# Designing a minibinder against endoribonuclease YbeY

The target is YbeY from Candidatus Uhrbacteria, possibly a single domain of the protein: MITFEIEQDLVPKSSRLSGERLAAIAHAVSMREGADRGTIGVSFVDDAEIQRLNRLYRNKDKVTDVLSFASDYVEQTGHLGDVIIDFAQAERQAEGDIELELTDLLVHGILHVLGYDHEEPTDAERMFPLQDAIVADVL

The starting design is a helical minibinder of 93 residues: MDLEEEYEELMEEMKEMAESPAEDAEEMKELLRKAIELLEEMEEAEEDDEEMEELIAGIMILAMRLGVPYFRFFRFVRRNDIGELIEAFKEFL

Predicted complex (target, then binder):
């Protein structure tokens, strides 16, 4: 079972992911991915900070919606990785349903932490249907 | 010692560690100790905020690999509370 460590102070109260929604996401991921156990850190940042991280980590000096960082020390720490979301960018790209948008971004980031990718067509053919199925389970 | 030269060398080491992490977590912790010491020196010397912010972000990226979610330290960054941030980094290690 995956668990979250999360702080949503930067997110307006009405837009935060509820504990119920977070539990549903963790359950849906665990049921479809099986054996992964550990924590995933979930952090919200602003445009400036995610741009800095994108520059430093991805060598791109621009805003993005989500970044994911897998841990290399899972056995020592129990930590699987982190998902970092730019709330302002999520708000700009949401089409009237910020809770759905945040759910989609979080699931996307979790799958990257778990080792999924979408750079190659065959990888995308695995990742995106899984992402959509998990999101549908939560709704 | 030239703080600017030390900063540039350490930032390069931190970027390399982030891309290809050491197999032994203690090597990453040693690099973090050096980074925290440099941050403390830069803060005492009232160095350029931009370089300090980049060093801080690098420390937090590596700390995530060791199991500390980004938000744990980022709350101090949002408050511009560099002294408490340095103490929090030291407590982590």
């Amino acid at each position: 079972m995956i668990t979250f460590e999360i702080e949503q102070d930067l997110v307006p109260k009405s837009s935060r992911l509820s504990g119920e929604r977070l539990a549903a996401i963790a359950h849906a991921v665990s049921m479809r991915e099986g054996a992964d156990r550990g924590t995933i850190g979930v952090s919200f940042v602003d445009d400036a900070e995610i741009q800095r991280l994108n520059r430093l980590y991805r060598n791109k000096d621009k805003v993005t919606d989500v970044l994911s960082f897998a841990s290399d020390y899972v056995e020592q720490t129990g930590h699987l990785g982190d998902v970092i979301i730019d709330f302002a960018q999520a708000e700009r790209q949401a089409e009237g349903d910020i809770e759905l948008e945040l759910t989609d971004l979080l699931v996307h980031g979790i799958l990257h932490v778990l080792g999924y990718d979408h750079e190659e067509p065959t990888d995308a053919e695995r990742m995106f249907p899984l992402q959509d199925a998990i999101v549908a389970d939560v709704l | 010692m030239d703080l600017e030269e030390e900063y540039e060398e350490l930032m390069e080491e931190m970027k390399e560690m982030a891309e290809s992490p050491a197999e032994d977590a203690e090597e990453m912790k040693e690099l973090l100790r050096k980074a925290i010491e440099l941050l403390e020196e830069m803060e005492e010397a009232e160095e350029d905020d931009e370089e300090m912010e980049e060093l801080i972000a690098g420390i937090m990226i590596l700390a995530m690999r060791l199991g500390v979610p980004y938000f744990r330290f980022f709350r101090f960054v949002r408050r511009n509370d560099i002294g408490e941030l340095i103490e929090a980094f030291k407590e982590f290690l």

The site spans target strands carrying Glu5, Glu7, Ser43, Phe69, Asp82 and Ile84, a helix running through Glu49, Arg52 and Leu56, and a loop bearing Asp72 and Tyr73. All structures here are computed models, and the binding outcomes are predictions drawn from them, not measurements.

Every mutation is in the binder. Each mutant is built on and compared with the reference, the best design so far, which stays the same unless a replacement is stated.

## Helix 4 and the target's Glu7

Arg75Lys changes a helix 4 residue that forms a salt bridge with target Glu7. All told, the variant is predicted to bind no differently. Lys75 makes no steady contact, and binder Arg78 also loses its bridge to Glu7, so these ion pairs appear dispensable.

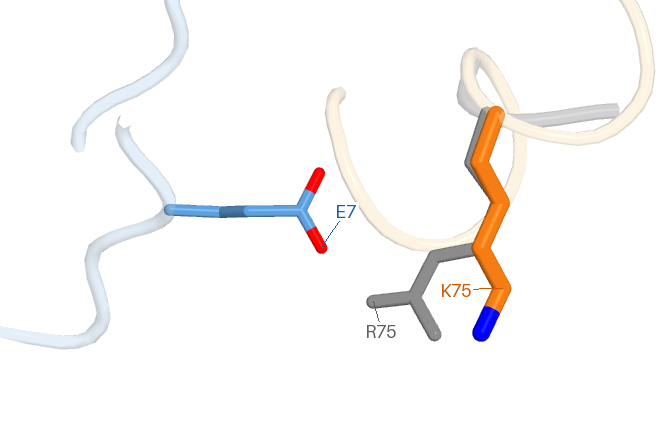
Arg75Lys beside target Glu7, with the old side chain gray, the new one orange and target residues blue. The close-ups each come from a single predicted structure, whose polar contacts are dashed; the text follows the consensus of the predictions, so the two can differ.

Arg75Phe puts an aromatic ring in place of the same bridging arginine. Incorporating it is expected to reduce affinity. Phe75 finds no steady partner, and distant contacts with target Asp72 and Tyr73 rearrange. Since lysine loses the bridge harmlessly, the likelier problem is a hydrophobic ring in an acidic neighborhood.

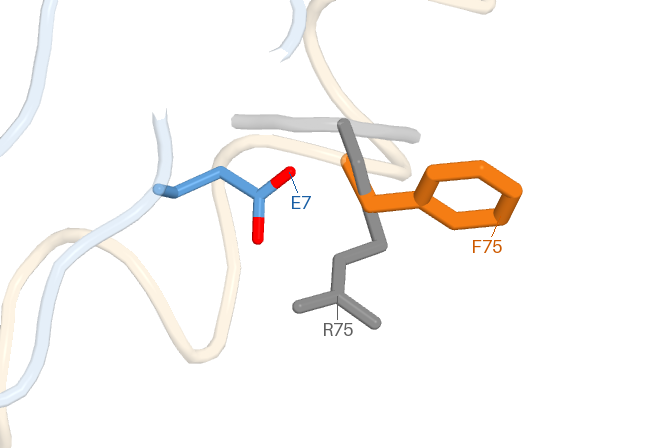
Arg75Phe and target Glu7.

## Around the target's Tyr73 loop

Ala22Lys alters a loop residue with a backbone hydrogen bond to target Tyr73. For this mutant, predicted affinity holds steady. The bond persists, as one might expect of a contact that needs no particular side chain.

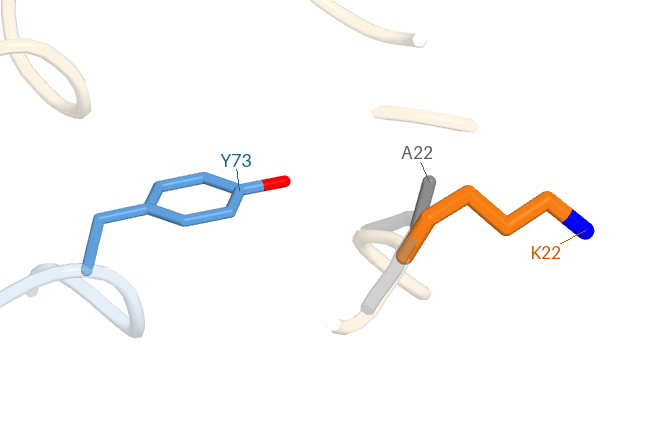
Ala22Lys and target Tyr73.

Ala25Tyr + Glu53Gln + Met64Lys changes three helical positions. Ala25 packs against target Tyr73, Glu53 pairs with target Arg52, and Met64 rests on target Phe69, Asp82 and Ile84. Overall, the mutant is predicted to bind far more weakly. The binder shifts: Tyr25 extends to target Gln76 and Thr77, Gln53 loses the salt bridge, and Lys64 lies against target Tyr57 and Phe69. A charge on a partly hydrophobic patch may be costly, but no single mutation can be blamed.

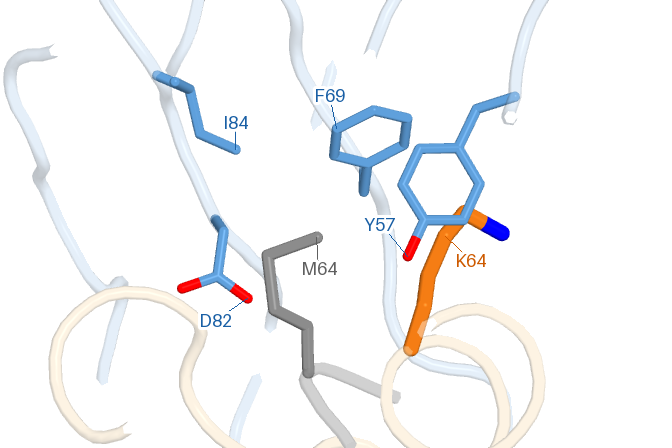
Met64Lys with target Tyr57, Phe69, Asp82 and Ile84.

Ala25Trp enlarges just the helix 2 alanine that touches target Tyr73. This should leave affinity unaltered, according to the model. Trp25 adds packing on target Gln76 and Thr77, so there is room here, although filling it brings no evident reward.

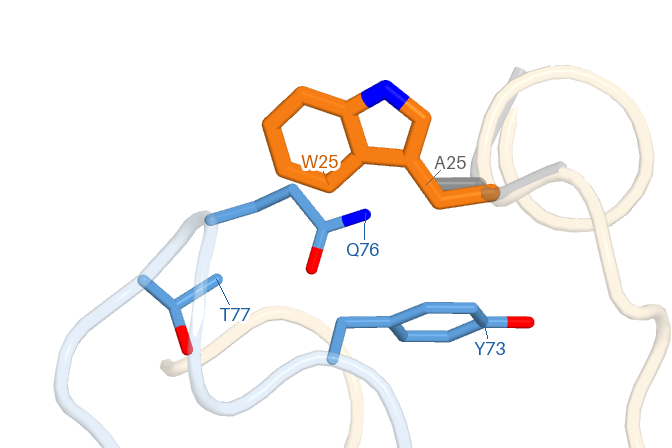
Ala25Trp with target Tyr73, Gln76 and Thr77.

Glu23Asn removes a charge from a loop residue that only grazes target Tyr73. Computed affinity stays about level. Asn23 is just as peripheral, which probably explains the indifference.

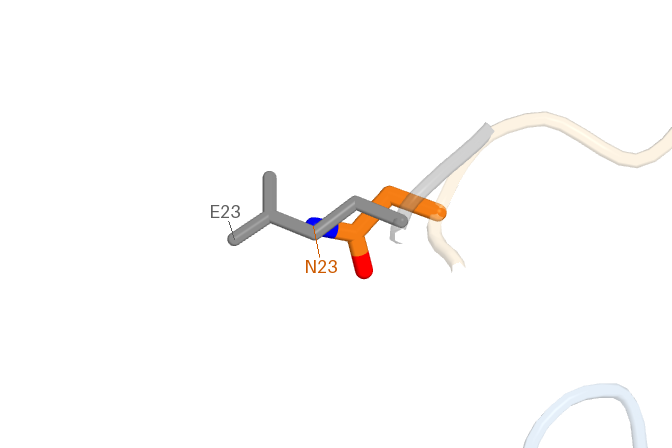
Glu23Asn, with no target residue close enough to be drawn.

## The target's strands and neighboring helix

Phe71Glu replaces a helix 4 ring that lies across target Glu5, Ile6, Glu7 and Ser43, with a backbone hydrogen bond to Ser43. The mutant is predicted to bind more weakly. Glu71 hydrogen-bonds to Ser43 but covers less of the strands and brings its negative charge close to Glu7. Lost packing and repulsion probably both contribute.

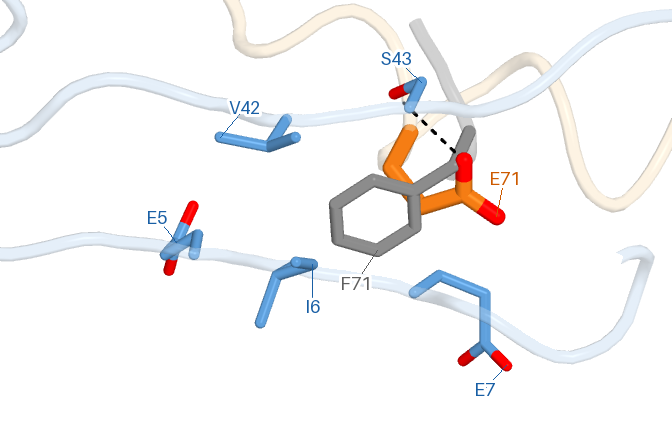
Phe71Glu with target Glu5, Ile6, Glu7, Val42 and Ser43.

Glu54Ser shortens a helix 3 residue that pairs with target Arg55. The substitution is not expected to alter affinity. Ser54 merely brushes target Arg52 and Leu56, but binder Glu50 now bridges to both arginines, perhaps compensating.

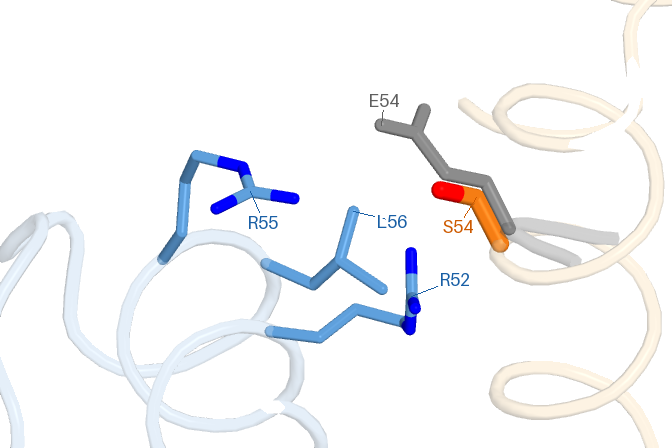
Glu54Ser with target Arg52, Arg55 and Leu56.

Met11Gly + Glu23Met + Met64Phe combines changes at two marginal contacts, with target Leu56 and Tyr73 respectively, and at the methionine on target Phe69, Asp82 and Ile84. Predicted affinity declines sharply. Gly11 has no steady contact, Met23 engages target Asp72 and Tyr73, and Phe64 no longer packs on Ile84. The rigid ring may fit poorly, or glycine may destabilize helix 1; this mutant cannot separate the two.

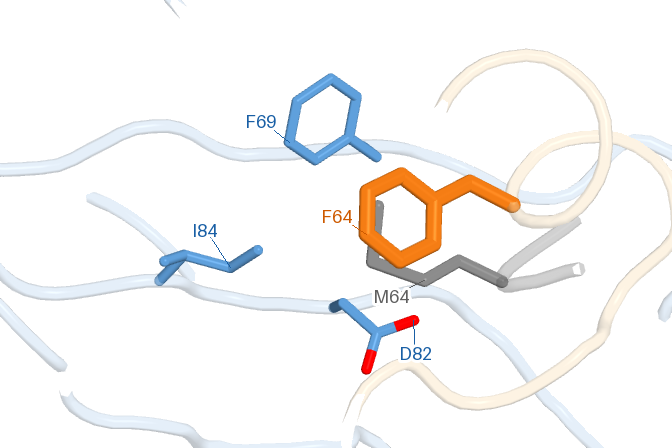
Met64Phe with target Phe69, Asp82 and Ile84.

In Lys15Arg + Ala57Leu + Met60Leu, the original alanine packs on target Arg52, while Lys15 and Met60 lightly touch target Leu56 and Glu49, respectively. Taken together, the mutations give much weaker predicted binding. Arg15 stays marginal, Leu60 loses touch, and Leu57 meets target Arg52, Leu53 and Leu56. Contacts also change at the distant Tyr73 loop, suggesting that extra bulk between the helices could disturb how the binder sits.

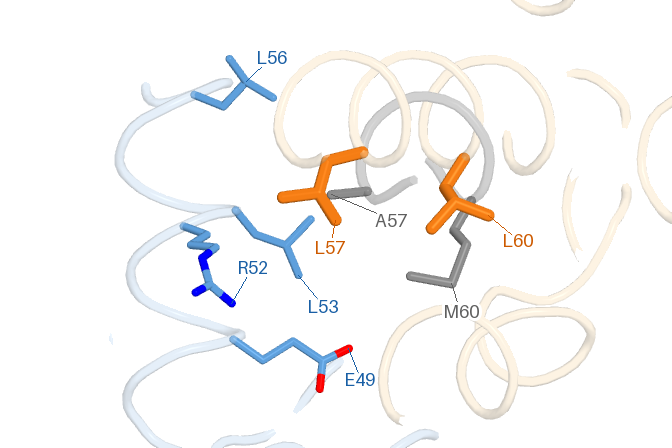
Ala57Leu and Met60Leu with target Glu49, Arg52, Leu53 and Leu56.

Arg72Gln neutralizes the helix 4 partner of target Glu5. Incorporating it is predicted to leave affinity unchanged. Gln72 makes no steady contact, so this salt bridge also seems to contribute little, perhaps because water competes well for the charges.

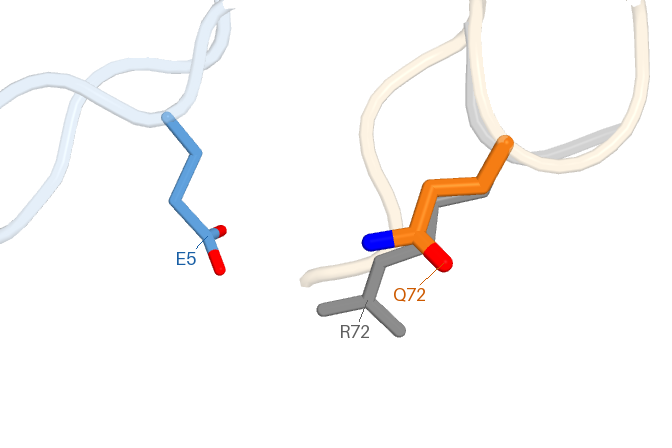
Arg72Gln and target Glu5.

Met28Ile + Met64Asp + Pro69Asn alters three packing residues: Met28 on target Tyr73, Met64 on target Phe69, Asp82 and Ile84, and the loop proline on target Glu5 and Gly41. Here, modeled affinity falls steeply. The binder cannot be placed reliably, so its new contacts are unknown. An aspartate near target Asp82 and a loop loosened by losing proline are both plausible causes.

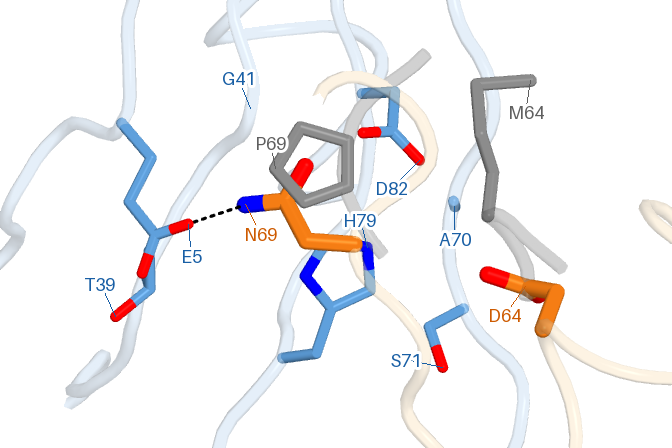
Met64Asp and Pro69Asn with target residues including Glu5, Gly41, His79 and Asp82.

Glu54Asp keeps the charge that pairs with target Arg55 but shortens the side chain by one carbon. All told, this mutant is predicted to bind more strongly, and it becomes the reference. Asp54 bridges to both target Arg52 and Arg55 and packs on Leu56, while binder Glu50 gains a bridge to Arg52. The shorter side chain apparently places its carboxylate where both arginines can use it, which neither glutamate nor serine achieves.

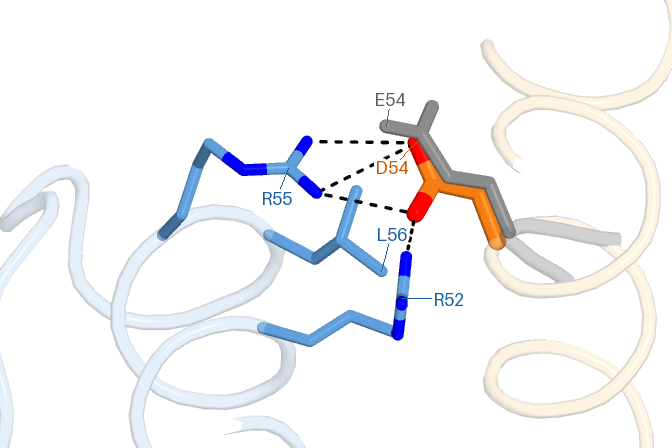
Glu54Asp with target Arg52, Arg55 and Leu56.

Ala25Lys + Ala57Ile + Phe71Tyr changes the alanines against target Tyr73 and Arg52, plus the ring on the target's strands. The combination is expected to reduce affinity. Lys25 packs on Tyr73 and adds a backbone hydrogen bond, Ile57 contacts target Arg52, Leu53 and Leu56, and Tyr71 hydrogen-bonds to target Glu5 but leaves Ile6 and Ser43. Bulk at binder position 57 is again a suspect, though it is not tested alone.

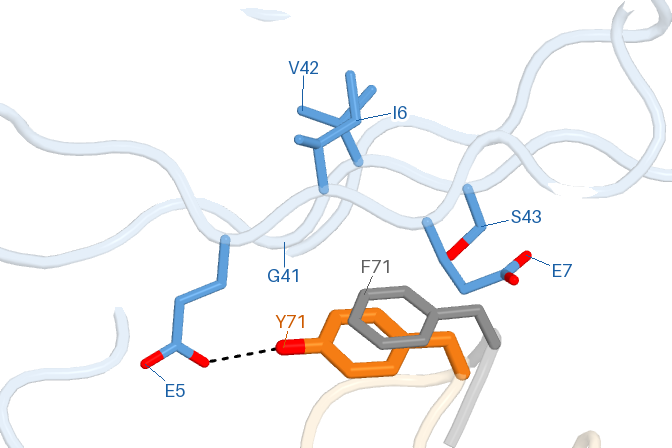
Phe71Tyr with target Glu5, Ile6, Glu7, Gly41, Val42 and Ser43.

Glu23Leu + Met64Gln + Phe71Tyr pairs the same ring substitution with changes at the glutamate near target Tyr73 and the methionine on target Phe69, Asp82 and Ile84. For this mutant, computed affinity holds steady. Tyr71 now keeps phenylalanine's contacts, and Leu23 makes a backbone hydrogen bond to Tyr73. Gln64 trades hydrophobic packing for hydrogen bonds with target His79 and Asp82. Tyrosine and glutamine can thus be accommodated, at least in this combination.

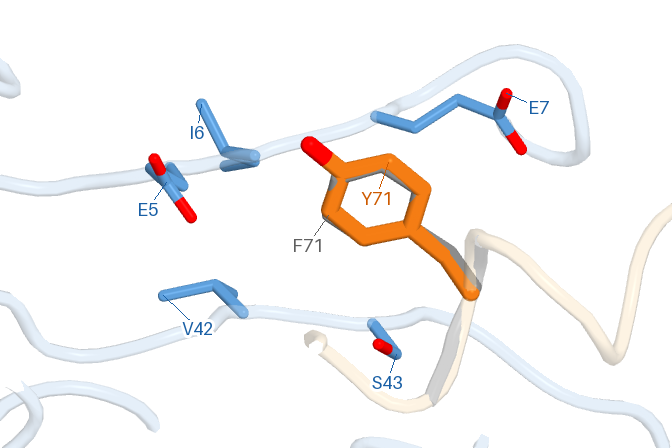
Phe71Tyr with target Glu5, Ile6, Glu7, Val42 and Ser43.

Phe71Ser swaps the ring covering target Glu5, Ile6, Glu7 and Ser43 for a small polar group. The mutant is predicted to bind more weakly. Ser71 scarcely reaches Glu7 and Ser43. Because serine is uncharged, this suggests that losing the ring is costly even without repulsion.

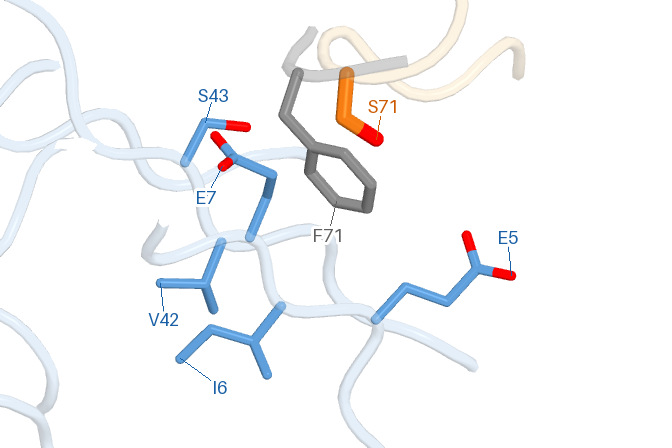
Phe71Ser with target Glu5, Ile6, Glu7, Val42 and Ser43.

## The target's loops and the flanks of the site

Ala22Arg + Ala25Met + Arg65Lys surrounds target Tyr73, which both alanines contact. Arg65, on helix 3, also packs on it, pairs with target Asp72 and hydrogen-bonds to target Ala70 and Ser71. Incorporating these mutations is predicted to boost affinity, and the mutant becomes the reference. Arg22 and Lys65 preserve their predecessors' contacts, Met25 extends to target Gln76 and Thr77, and binder Pro21 gains packing on Tyr73. A snugger fit around the loop is plausible, but Trp25 reached the same residues without benefit, so the contacts do not single out a cause.

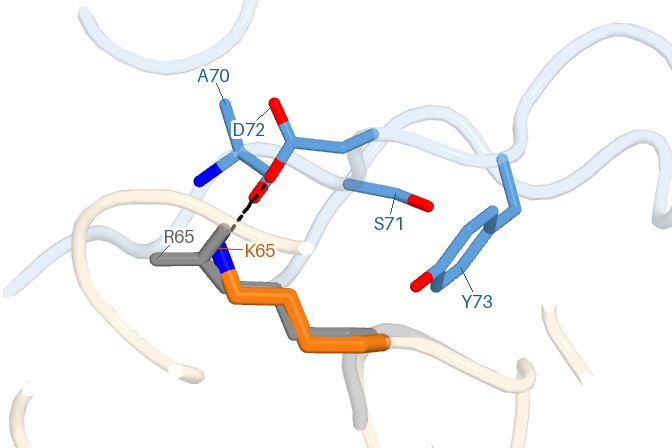
Arg65Lys with target Ala70, Ser71, Asp72 and Tyr73.

Asp2Thr + Arg75Lys + Arg78Met changes a residue with no steady target contact, the partner of target Glu7, and an arginine that now just packs on target Leu10. Predicted affinity remains about the same. Thr2 stays out of contact, Lys75 again drops the bridge, and Met78 keeps the Leu10 packing, which apparently needs no charge.

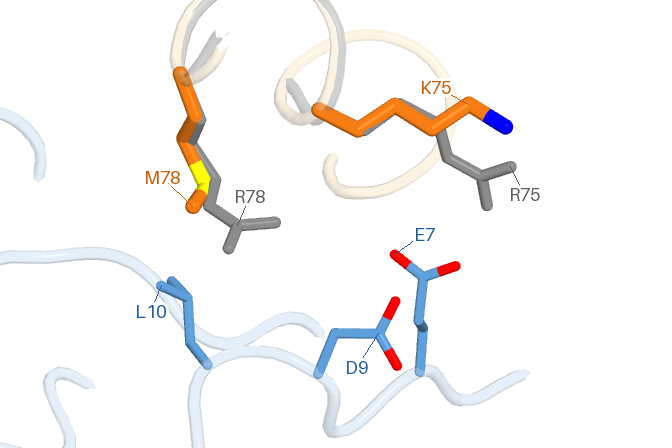
Arg78Met and Arg75Lys with target Glu7, Asp9 and Leu10.

Glu23Asn + Asp54Glu + Ala57Gly alters a residue skimming target Tyr73 and Gln76, the aspartate bridging target Arg52 and Arg55, and an alanine now lightly touching the same target helix. All told, the mutant is predicted to bind far more weakly. Glu54 keeps Arg55 and Leu56 but loses Arg52, while Asn23 and Gly57 make only glancing contacts. Glu23Asn was neutral earlier, so the likelier causes are undoing Glu54Asp and weakening helix 3 with glycine.

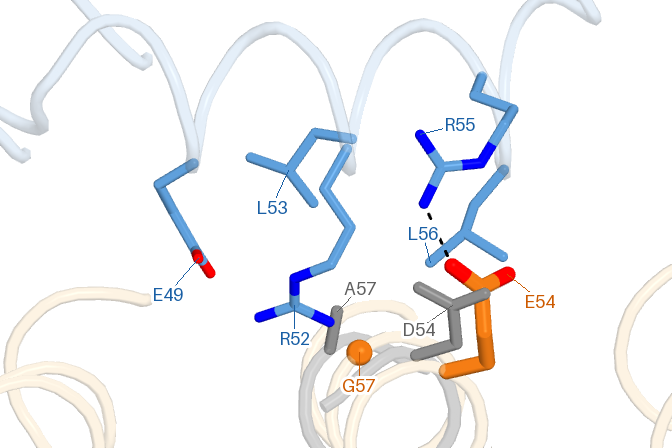
Asp54Glu and Ala57Gly with target Glu49, Arg52, Leu53, Arg55 and Leu56.

## What the target wants from a binder

The best design carries Ala22Arg + Ala25Met + Glu54Asp + Arg65Lys. Its interface is modeled with confidence, and it is predicted to bind far more strongly than the starting design: MDLEEEYEELMEEMKEMAESPREDMEEMKELLRKAIELLEEMEEAEEDDEEMEDLIAGIMILAMKLGVPYFRFFRFVRRNDIGELIEAFKEFL

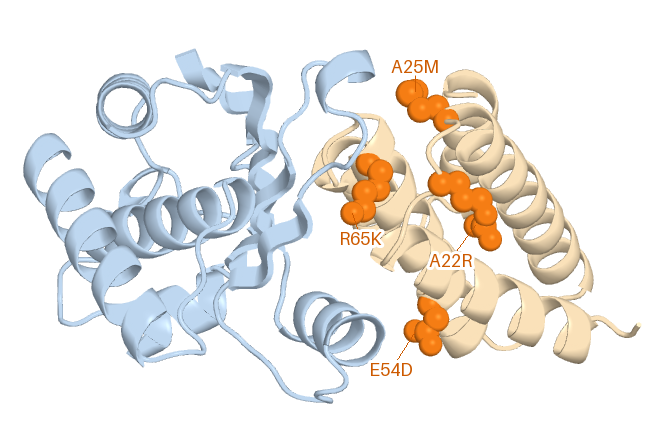
The final complex, with the target pale blue, the binder pale orange and side chains that differ from the start shown as orange spheres.

The predictions favor an aromatic ring at binder position 71 across the target's strands, with phenylalanine the safest choice and both serine and glutamate unfavorable. Beside it, binder Tyr70 and Phe74 cover target Val45 and Glu49, and Ile61 packs on target Leu53, Tyr57 and Phe69, although these binder residues are never varied. At binder position 64, flexible, uncharged methionine suits the patch of target Phe69, Asp82 and Ile84. Glutamine is tolerated in one combination, whereas lysine, aspartate and phenylalanine appear only in much poorer combinations.

Facing target Arg52 and Arg55, the models prefer aspartate at binder position 54, supported by Glu50 and Glu53. Alanine is the prudent choice at position 57, since every mutant with a larger residue or glycine there fares worse, albeit alongside other mutations. Around target Asp72 and Tyr73, they favor binder Arg22, Met25 and Lys65 as a set. The binder's salt bridges from positions 72, 75 and 78 appear expendable, but phenylalanine at 75 is best avoided.